One aspartate on the putative mRNA interferase YoeB sat where two loops of a nanobody met, with arginines reaching toward it from one and a phenylalanine resting against it from the other. That aspartate is our landmark, and YoeB was our target. Every structure and outcome here came from computation, and no affinity was measured.

This was the target sequence: MTYRICILDNAQDDLDWLRKNDRTSYVKCFDLVREIMNDPRSGSGKPERLRYFEKEVYSRRVNQKDRLVYTIYESLQEIDISSFRGHYD

And this was the starting nanobody: EVQLVESGGGVVQPGRSLRLSCAASGFTFQYFDMHWVRQAPGKGLEWIGNINSDGITNYNPSLKSLVTISRDDSTNTLYLQMNSLRAEDTAIYYCARARLYIDVSGVTNYLDSWGKGTLVTVSS

The two are predicted to dock like this:
């Protein structure tokens, strides 16, 4: 059973930026999304639960500086991706 | 809040040209694919075309000789130029924003935000 992925507004901004400025990371993002769609809690990019959120939120590494951040809605079998660039300091 | 506001509609004589505008706010306009769709009285929705974030356009083949879509990312405005208007072009014209979804079938663009439309009446 797979999840439907929704690319939220900020994540859309990030994807378009990566498409134009960092093609390698752009391709990596789609590889990660495919993994997340099938198994959102394990796989490439060191999936890491972000504990300060009430919702089930994970991050994965896209590259040295950029993180893919997503929220799992298990009952809906949906995942919202909120960003592909940046990470919290 | 995403807002799309169409303008430029009205009554126009057959054979004339008309340019419609769509003012966008509440999102980073330059990164989104934008579409024009129309609905003639008593008919279903008819896709006119789109323009992607790179400025590449795609048109409904039945309309491509009559329309041109453009965008001005500096003013967050989408345009529809229509030429040689005919009575059958009478319709409510809507602009819409596409959002990406990914599932097992692939990548799909869904029109998730729509304007209220602007009426174009082609009449003598």
């Amino acid at each position: 059973m797979t999840y439907r992925i929704c690319i939220l507004d900020n994540a859309q901004d990030d994807l378009d930026w990566l498409r134009k400025n960092d093609r390698t990371s752009y391709v990596k993002c789609f590889d990660l999304v495919r993994e997340i769609m099938n198994d959102p809690r394990s796989g490439s990019g060191k999936p890491e639960r972000l504990r300060y959120f009430e919702k089930e939120v994970y991050s994965r590494r896209v590259n040295q500086k950029d993180r893919l951040v997503y929220t799992i809605y298990e009952s809906l079998q949906e995942i919202d991706i909120s960003s592909f660039r940046g990470h919290y300091d | 809040e995403v807002q799309l506001v169409e303008s430029g509609g009205g009554v126009v004589q057959p054979g004339r040209s008309l340019r419609l505008s769509c003012a966008a706010s509440g999102f980073t306009f330059q990164y989104f694919d934008m579409h024009w769709v129309r609905q003639a009285p008593g008919k279903g929705l008819e896709w006119i075309g789109n323009i992607n974030s790179d400025g590449i356009t795609n048109y409904n083949p039945s309309l491509k000789s009559l329309v041109t879509i453009s965008r001005d990312d500096s003013t967050n405005t989408l345009y529809l130029q229509m030429n040689s208007l005919r009575a059958e072009d009478t319709a409510i014209y809507y602009c819409a924003r596409a959002r990406l979804y990914i599932d097992v079938s692939g990548v799909t663009n869904y029109l998730d935000s729509w304007g209220k439309g602007t009426l174009v009446t082609v009449s003598s």

We count residues straight along each chain, without antibody numbering. The aspartate was the target's D9, and its binder partners were R97 and R99 in CDR3 and F32 in CDR1. CDR3 continued along a target strand, where the binder's L100 and I102 made backbone hydrogen bonds with the target's I7 and I5. CDR1 lay against the target helix carrying Q12, D13 and D16, and CDR2 reached toward the target's R19 and K20. Each round began from the best design so far, the parent sequence.

In the first round, the Y110E mutation greatly boosted predicted affinity for the target. The tyrosine, in CDR3, had made no lasting contact, whereas the glutamate formed a salt bridge with R4 on the target strand. The binder's S53 lost its hydrogen bond to the target's R19, but giving R4 an opposite charge apparently mattered more. Y110E was carried forward.

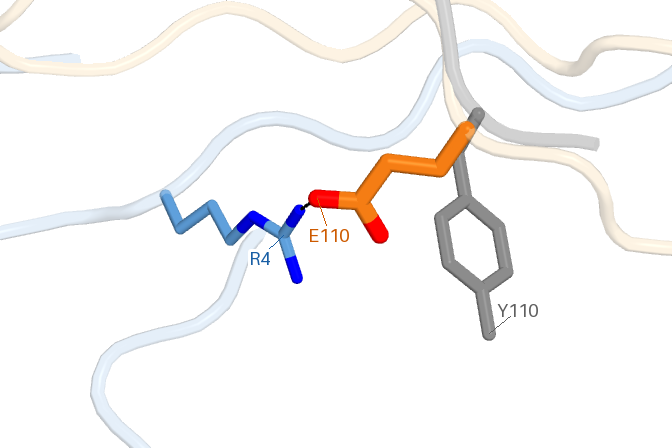
Y110E beside the target's R4, with the old side chain in gray, the new one in orange and the target in blue. Here and below, any dashes link polar atoms that lie close in one sampled model; the description keeps to bonds found in a majority of the models.

Following T28R, with the parent sequence as reference, modelled affinity decreased. In CDR1, the threonine had hydrogen-bonded to the target's D13, and the arginine leaned against that aspartate and formed a salt bridge. Why would that be a poor trade? Perhaps holding a long, flexible side chain still cost more than the charge pair repaid. The threonine stayed.

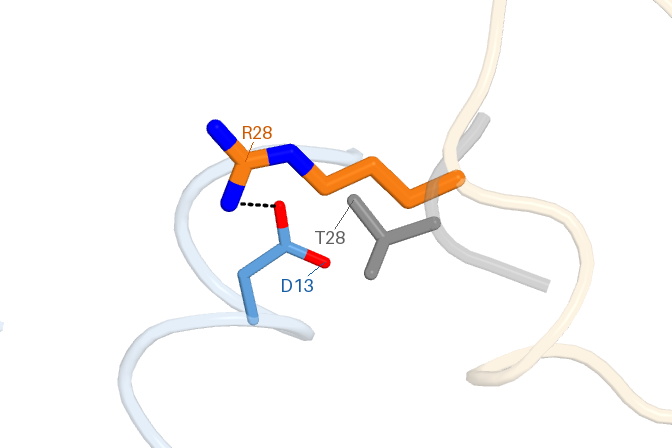
T28R beside the target's D13.

For F32Y, the computed verdict on affinity was unfavorable. The phenylalanine had rested against the target's D9 and Q12. Tyrosine kept the Q12 contact but exchanged the packing on D9 for a hydrogen bond to its backbone. Accommodating the hydroxyl may have unseated the ring, and the mutation was dropped.

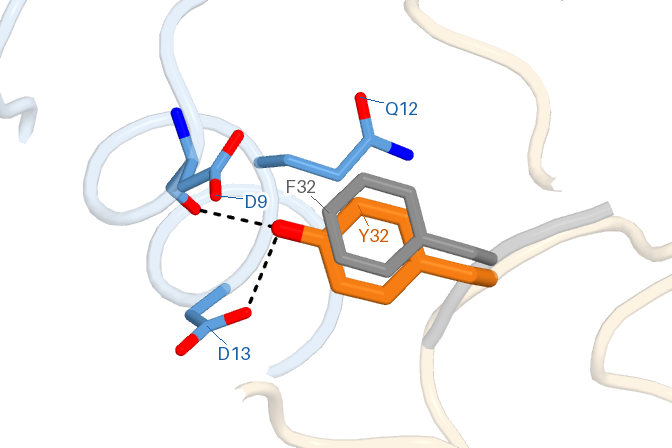
F32Y with the target's D9, Q12 and D13.

Introduced into the parent sequence, Y101V produced a loss in predicted binding. This CDR3 tyrosine had covered R4 and C6 on the target strand, and valine reached only R4. Nearby, the binder's R99 lost its salt bridge to the target's D9 and its hydrogen bond to the I7 backbone, ending up near the like charge of R4. The ring seemed both to cover the strand and to help position its neighbor, and it was retained.

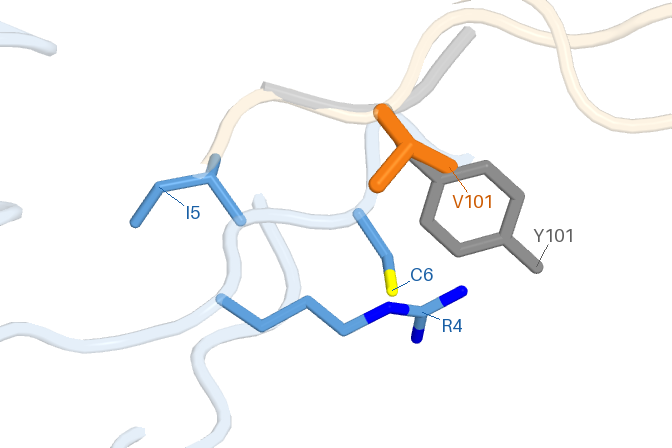
Y101V with the target's R4, I5 and C6.

Made together, R99N and I102L were a large setback for modelled binding. In the parent sequence, R99 touched the target's C6, bonded to the I7 backbone and paired with D9, while I102 nestled among the target's nonpolar I5, I7, F30 and V33. The variant could not be placed reliably on the target and was discarded. The lost charge, the altered branching or both could have been responsible.

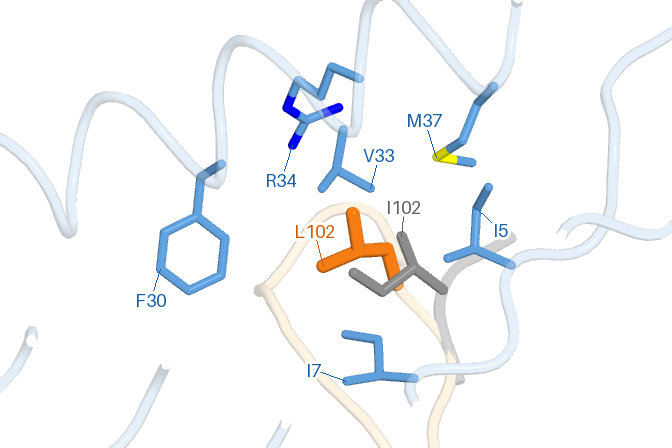
I102L among the target's I5, I7, F30, V33, R34 and M37.

With Y31F installed, the nanobody was predicted to be an equivalent binder. Either ring at this CDR1 position lay against D13 and D16 on the target helix, so the hydroxyl probably contributed little. The parent sequence stood.

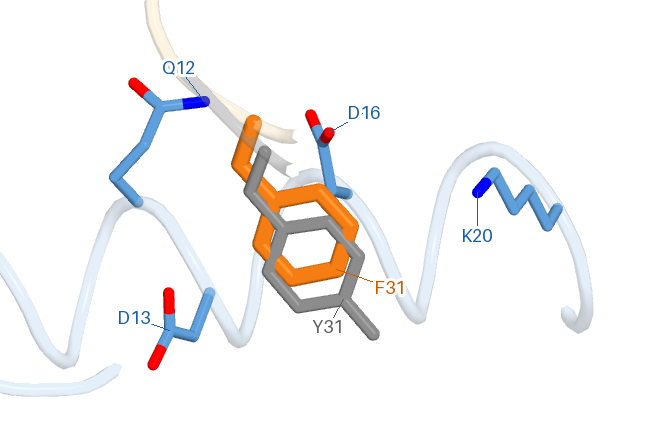
Y31F with the target's Q12, D13, D16 and K20.

In the next round, the D103E and L111I mutations, both in CDR3, boosted computed affinity. The aspartate had only grazed the target's R4 and M37, while glutamate, one carbon longer, lay against R4 and formed a salt bridge with it. Position 111 had no consistent contact before or after, and the binder's R99 gained packing against the target's L8. The longer reach to R4 was a plausible explanation, although neither mutation was tried alone. Both were carried forward.

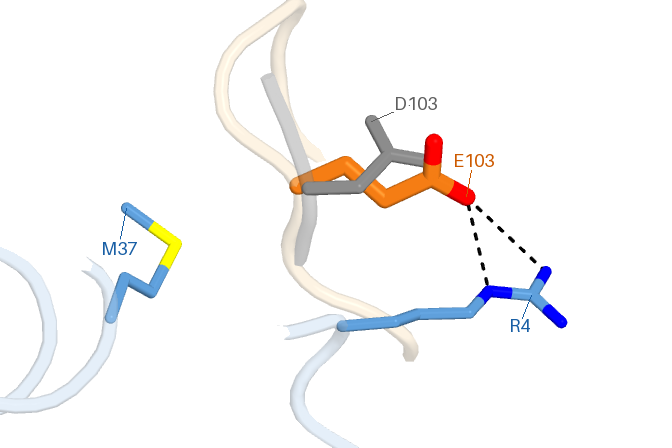
D103E with the target's R4 and M37.

Following V107P, predicted affinity increased over that new parent sequence. Neither valine nor proline at this CDR3 position kept in touch with the target, so the contacts did not explain the gain. Proline restricts the backbone and might have steadied the loop in a useful shape. V107P joined the parent sequence.

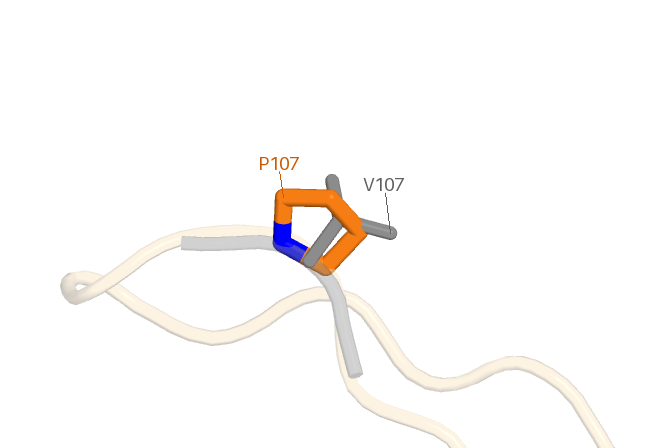
V107P, with no target residue close enough to be drawn.

For F32Q, modelled affinity came out severely compromised. Where the ring had pressed against the target's D9 and Q12, glutamine hardly brushed them. The binder's R99 also lost its packing on the target's L8, although the binder's D54 gained a salt bridge with the target's R19. Taken with the tyrosine result, this suggested that the spot suited a flat, wholly nonpolar side chain. Phenylalanine stayed.

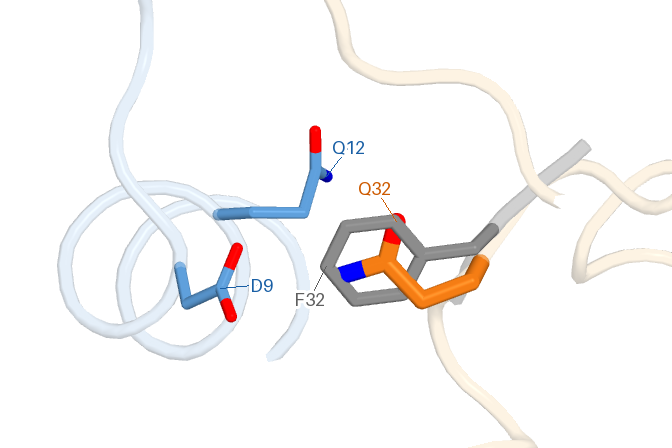
F32Q with the target's D9 and Q12.

Introduced into the parent sequence, R99A and Y101R produced a large loss in predicted binding. R99 had paired with the target's D9 and lain against I7 and L8, and Y101 had covered the target's R4 and C6. No trustworthy bound arrangement emerged, and the pair was dropped. It removed a positive charge beside D9 and added one beside R4, either of which could have hurt.

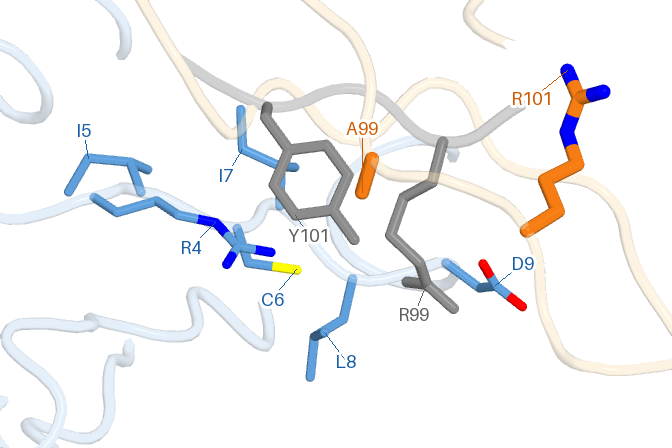
R99A and Y101R along the target's R4, I5, C6, I7, L8 and D9.

On its own, Y101G was a major setback for computed binding, and left the nanobody's position on the target uncertain. Glycine has no side chain to lay over the target's R4 and C6, and it also loosens the backbone. That could explain why it fared badly where even valine had fallen short. The parent sequence kept its tyrosine.

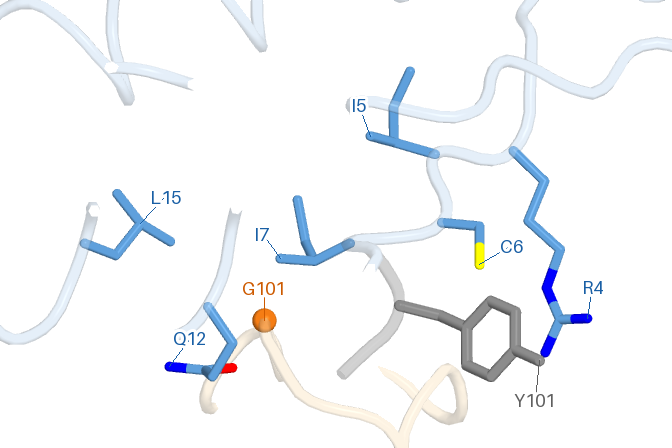
Y101G laid onto the earlier design's pose, with the target's R4, I5, C6, I7, Q12 and L15.

With Y101F installed, the design was expected to bind about as well as the parent sequence, which remained in place. Phenylalanine covered the target's R4 and C6 just as tyrosine had. Set beside valine and glycine, it pointed to the aromatic ring as the useful part, with the hydroxyl optional.

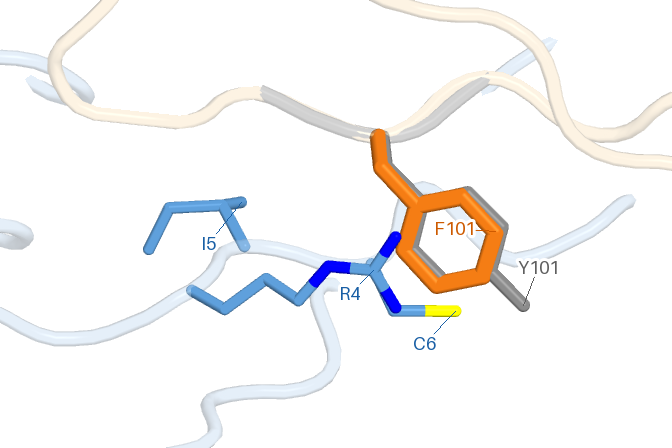
Y101F with the target's R4, I5 and C6.

The L100F and I102R mutations severely compromised predicted affinity. These were the binder positions whose backbones paired with the target strand, with L100 resting on the target's I7 and I102 filling the nonpolar patch around the target's F30 and V33. The variant had no dependable placement and was set aside. Burying a charge in that patch was probably costly, but the bulkier ring at 100 may have contributed too.

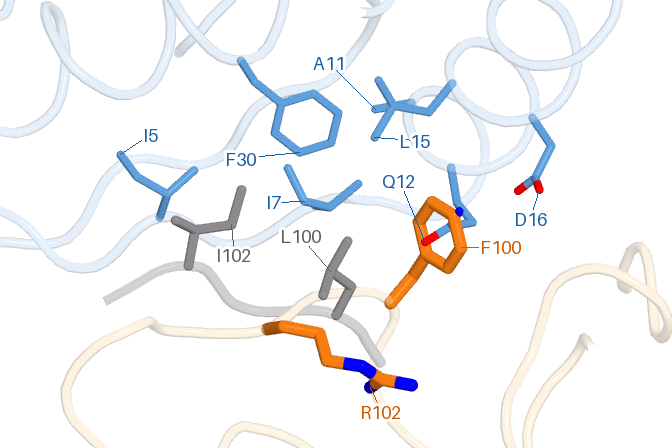
L100F and I102R laid onto the earlier design's pose, with the target's I5, I7, A11, Q12, L15, D16 and F30.

Following Y31S, modelled affinity was maintained. Serine kept the tyrosine's contact with the target's D13 and D16, hydrogen-bonded to D13, and added packing and a backbone hydrogen bond to Q12. Elsewhere, the binder's T28, D54 and L100 gained contacts with the target's D13, R19 and Q12 respectively, while R99 let go of the target's L8. All that rearrangement brought no net advantage, and the parent sequence was unchanged.

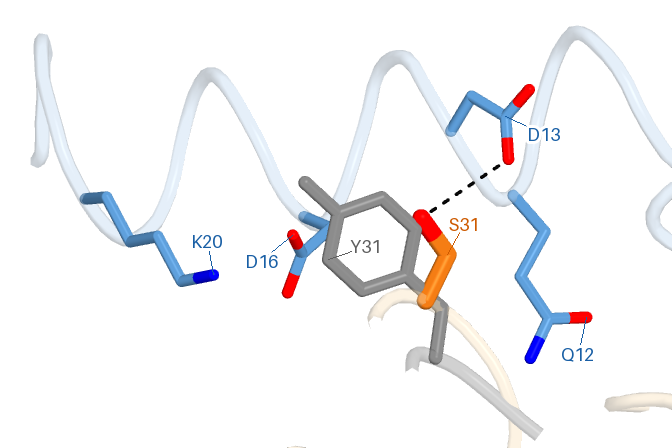
Y31S with the target's Q12, D13, D16 and K20.

For Y31I, computed affinity came out essentially unaltered. Isoleucine also lay against the target's D13 and D16, adding packing and a backbone hydrogen bond to Q12. Aromatic, small polar and branched side chains had now served about equally, suggesting that this stretch of helix asked little of position 31. Tyrosine remained.

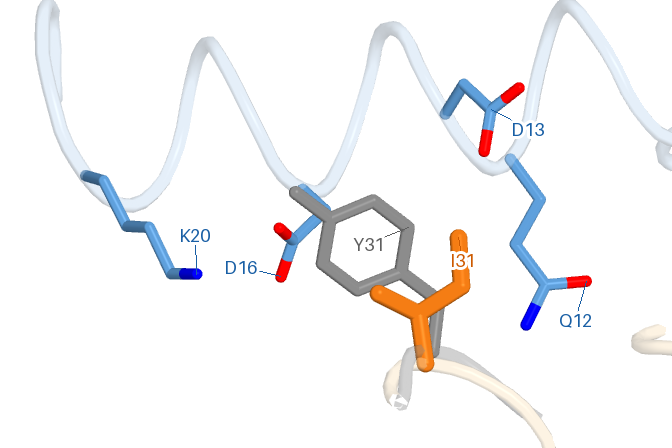
Y31I with the target's Q12, D13, D16 and K20.

Introduced together, T28I and R97D produced a steep loss in predicted binding. Isoleucine had no hydroxyl to offer the target's D13, and aspartate put a negative charge where arginine had paired with the target's D9. Repulsion was a reasonable suspect, but with two mutations and no reliable model of the complex, the blame could not be assigned. Neither was kept.

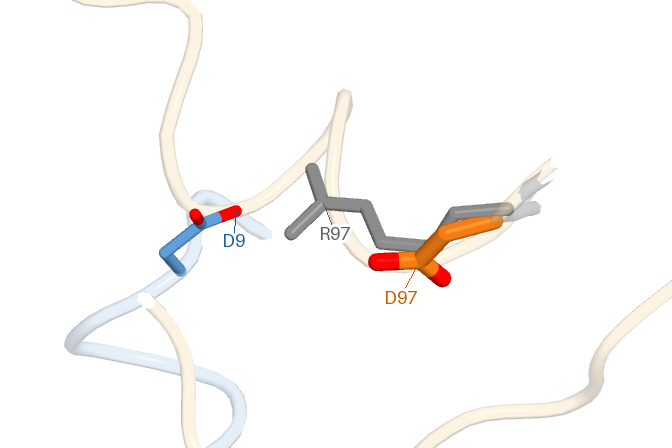
R97D laid onto the earlier design's pose, beside the target's D9.

In this binder, L100Y with Y101D was a large setback for modelled binding. The leucine had sat on the target's I7 and the tyrosine on R4 and C6, but where their replacements sat could not be established. A larger residue at 100 might have crowded the strand pairing, and aspartate, though opposite in charge to R4, gave up the ring at 101. The pair was dropped.

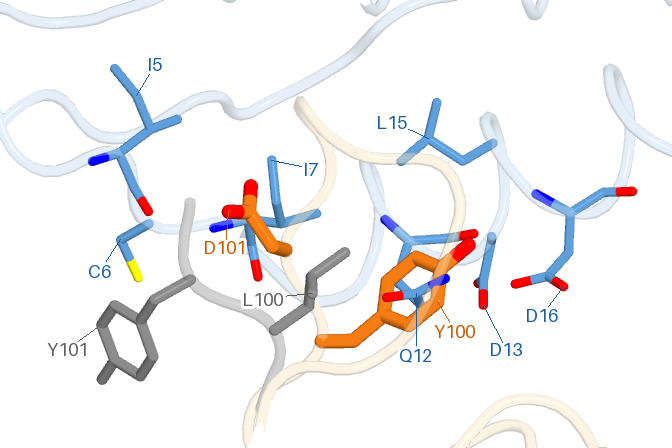
L100Y and Y101D laid onto the earlier design's pose, with the target's I5, C6, I7, Q12, D13, L15 and D16.

With F27I and Y31N installed in CDR1, the nanobody was predicted to be a comparable binder. Position 27 only skimmed the target's D9 either way. Asparagine hydrogen-bonded to the target's D13 and D16, where the tyrosine had packed, and still rested on D16. Those bonds may simply have replaced ones made with water. The parent sequence stood.

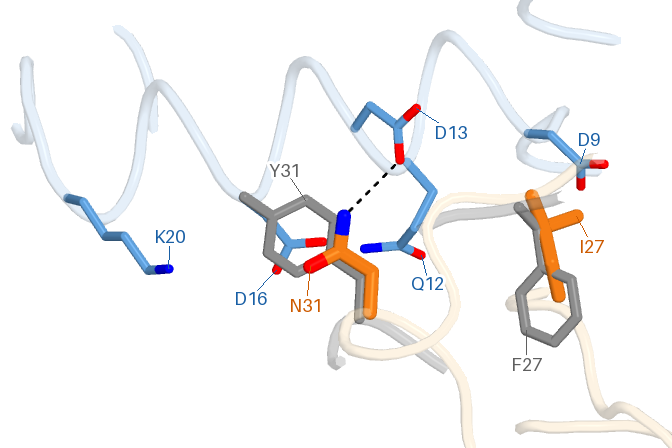
F27I and Y31N with the target's D9, Q12, D13, D16 and K20.

The best design overall therefore carried Y110E, D103E, L111I and V107P, and its predicted binding was far better than that of the starting nanobody.

This was its sequence: EVQLVESGGGVVQPGRSLRLSCAASGFTFQYFDMHWVRQAPGKGLEWIGNINSDGITNYNPSLKSLVTISRDDSTNTLYLQMNSLRAEDTAIYYCARARLYIEVSGPTNEIDSWGKGTLVTVSS

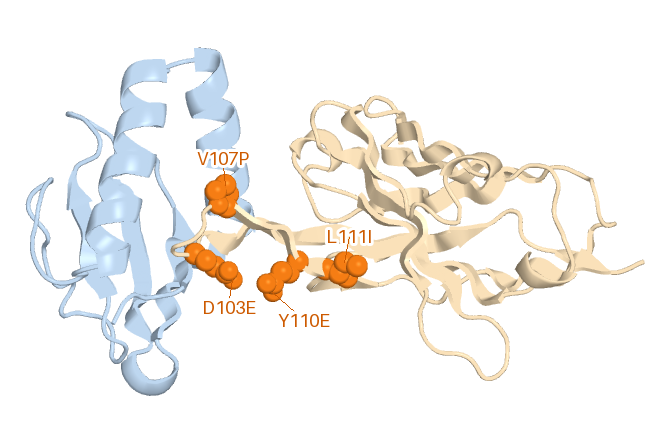
The whole final complex, with the target in pale blue, the binder in pale orange and the side chains that differ from the start as orange spheres.

So what did this target want from a binder? The predictions favored a CDR3 paired backbone to backbone with the target strand, with leucine at 100 on the target's I7, an aromatic ring at 101 over R4 and C6, and isoleucine at 102 against I5, I7, F30 and V33. Around that core they favored complementary charges, with arginines at binder positions 97 and 99 for the target's D9, and glutamate at 110, and probably at 103, for the target's R4. Proline at 107 helped without steady contact. In CDR1 they preferred threonine at 28 and phenylalanine at 32, while position 31 accepted everything tried.

The predictions argued against removing the ring at 101, adding polarity at 32 or placing arginine at 28. Less certainly, because those mutations came in pairs, they also argued against giving up the arginines facing the target's D9 or disturbing the binder's L100 and I102.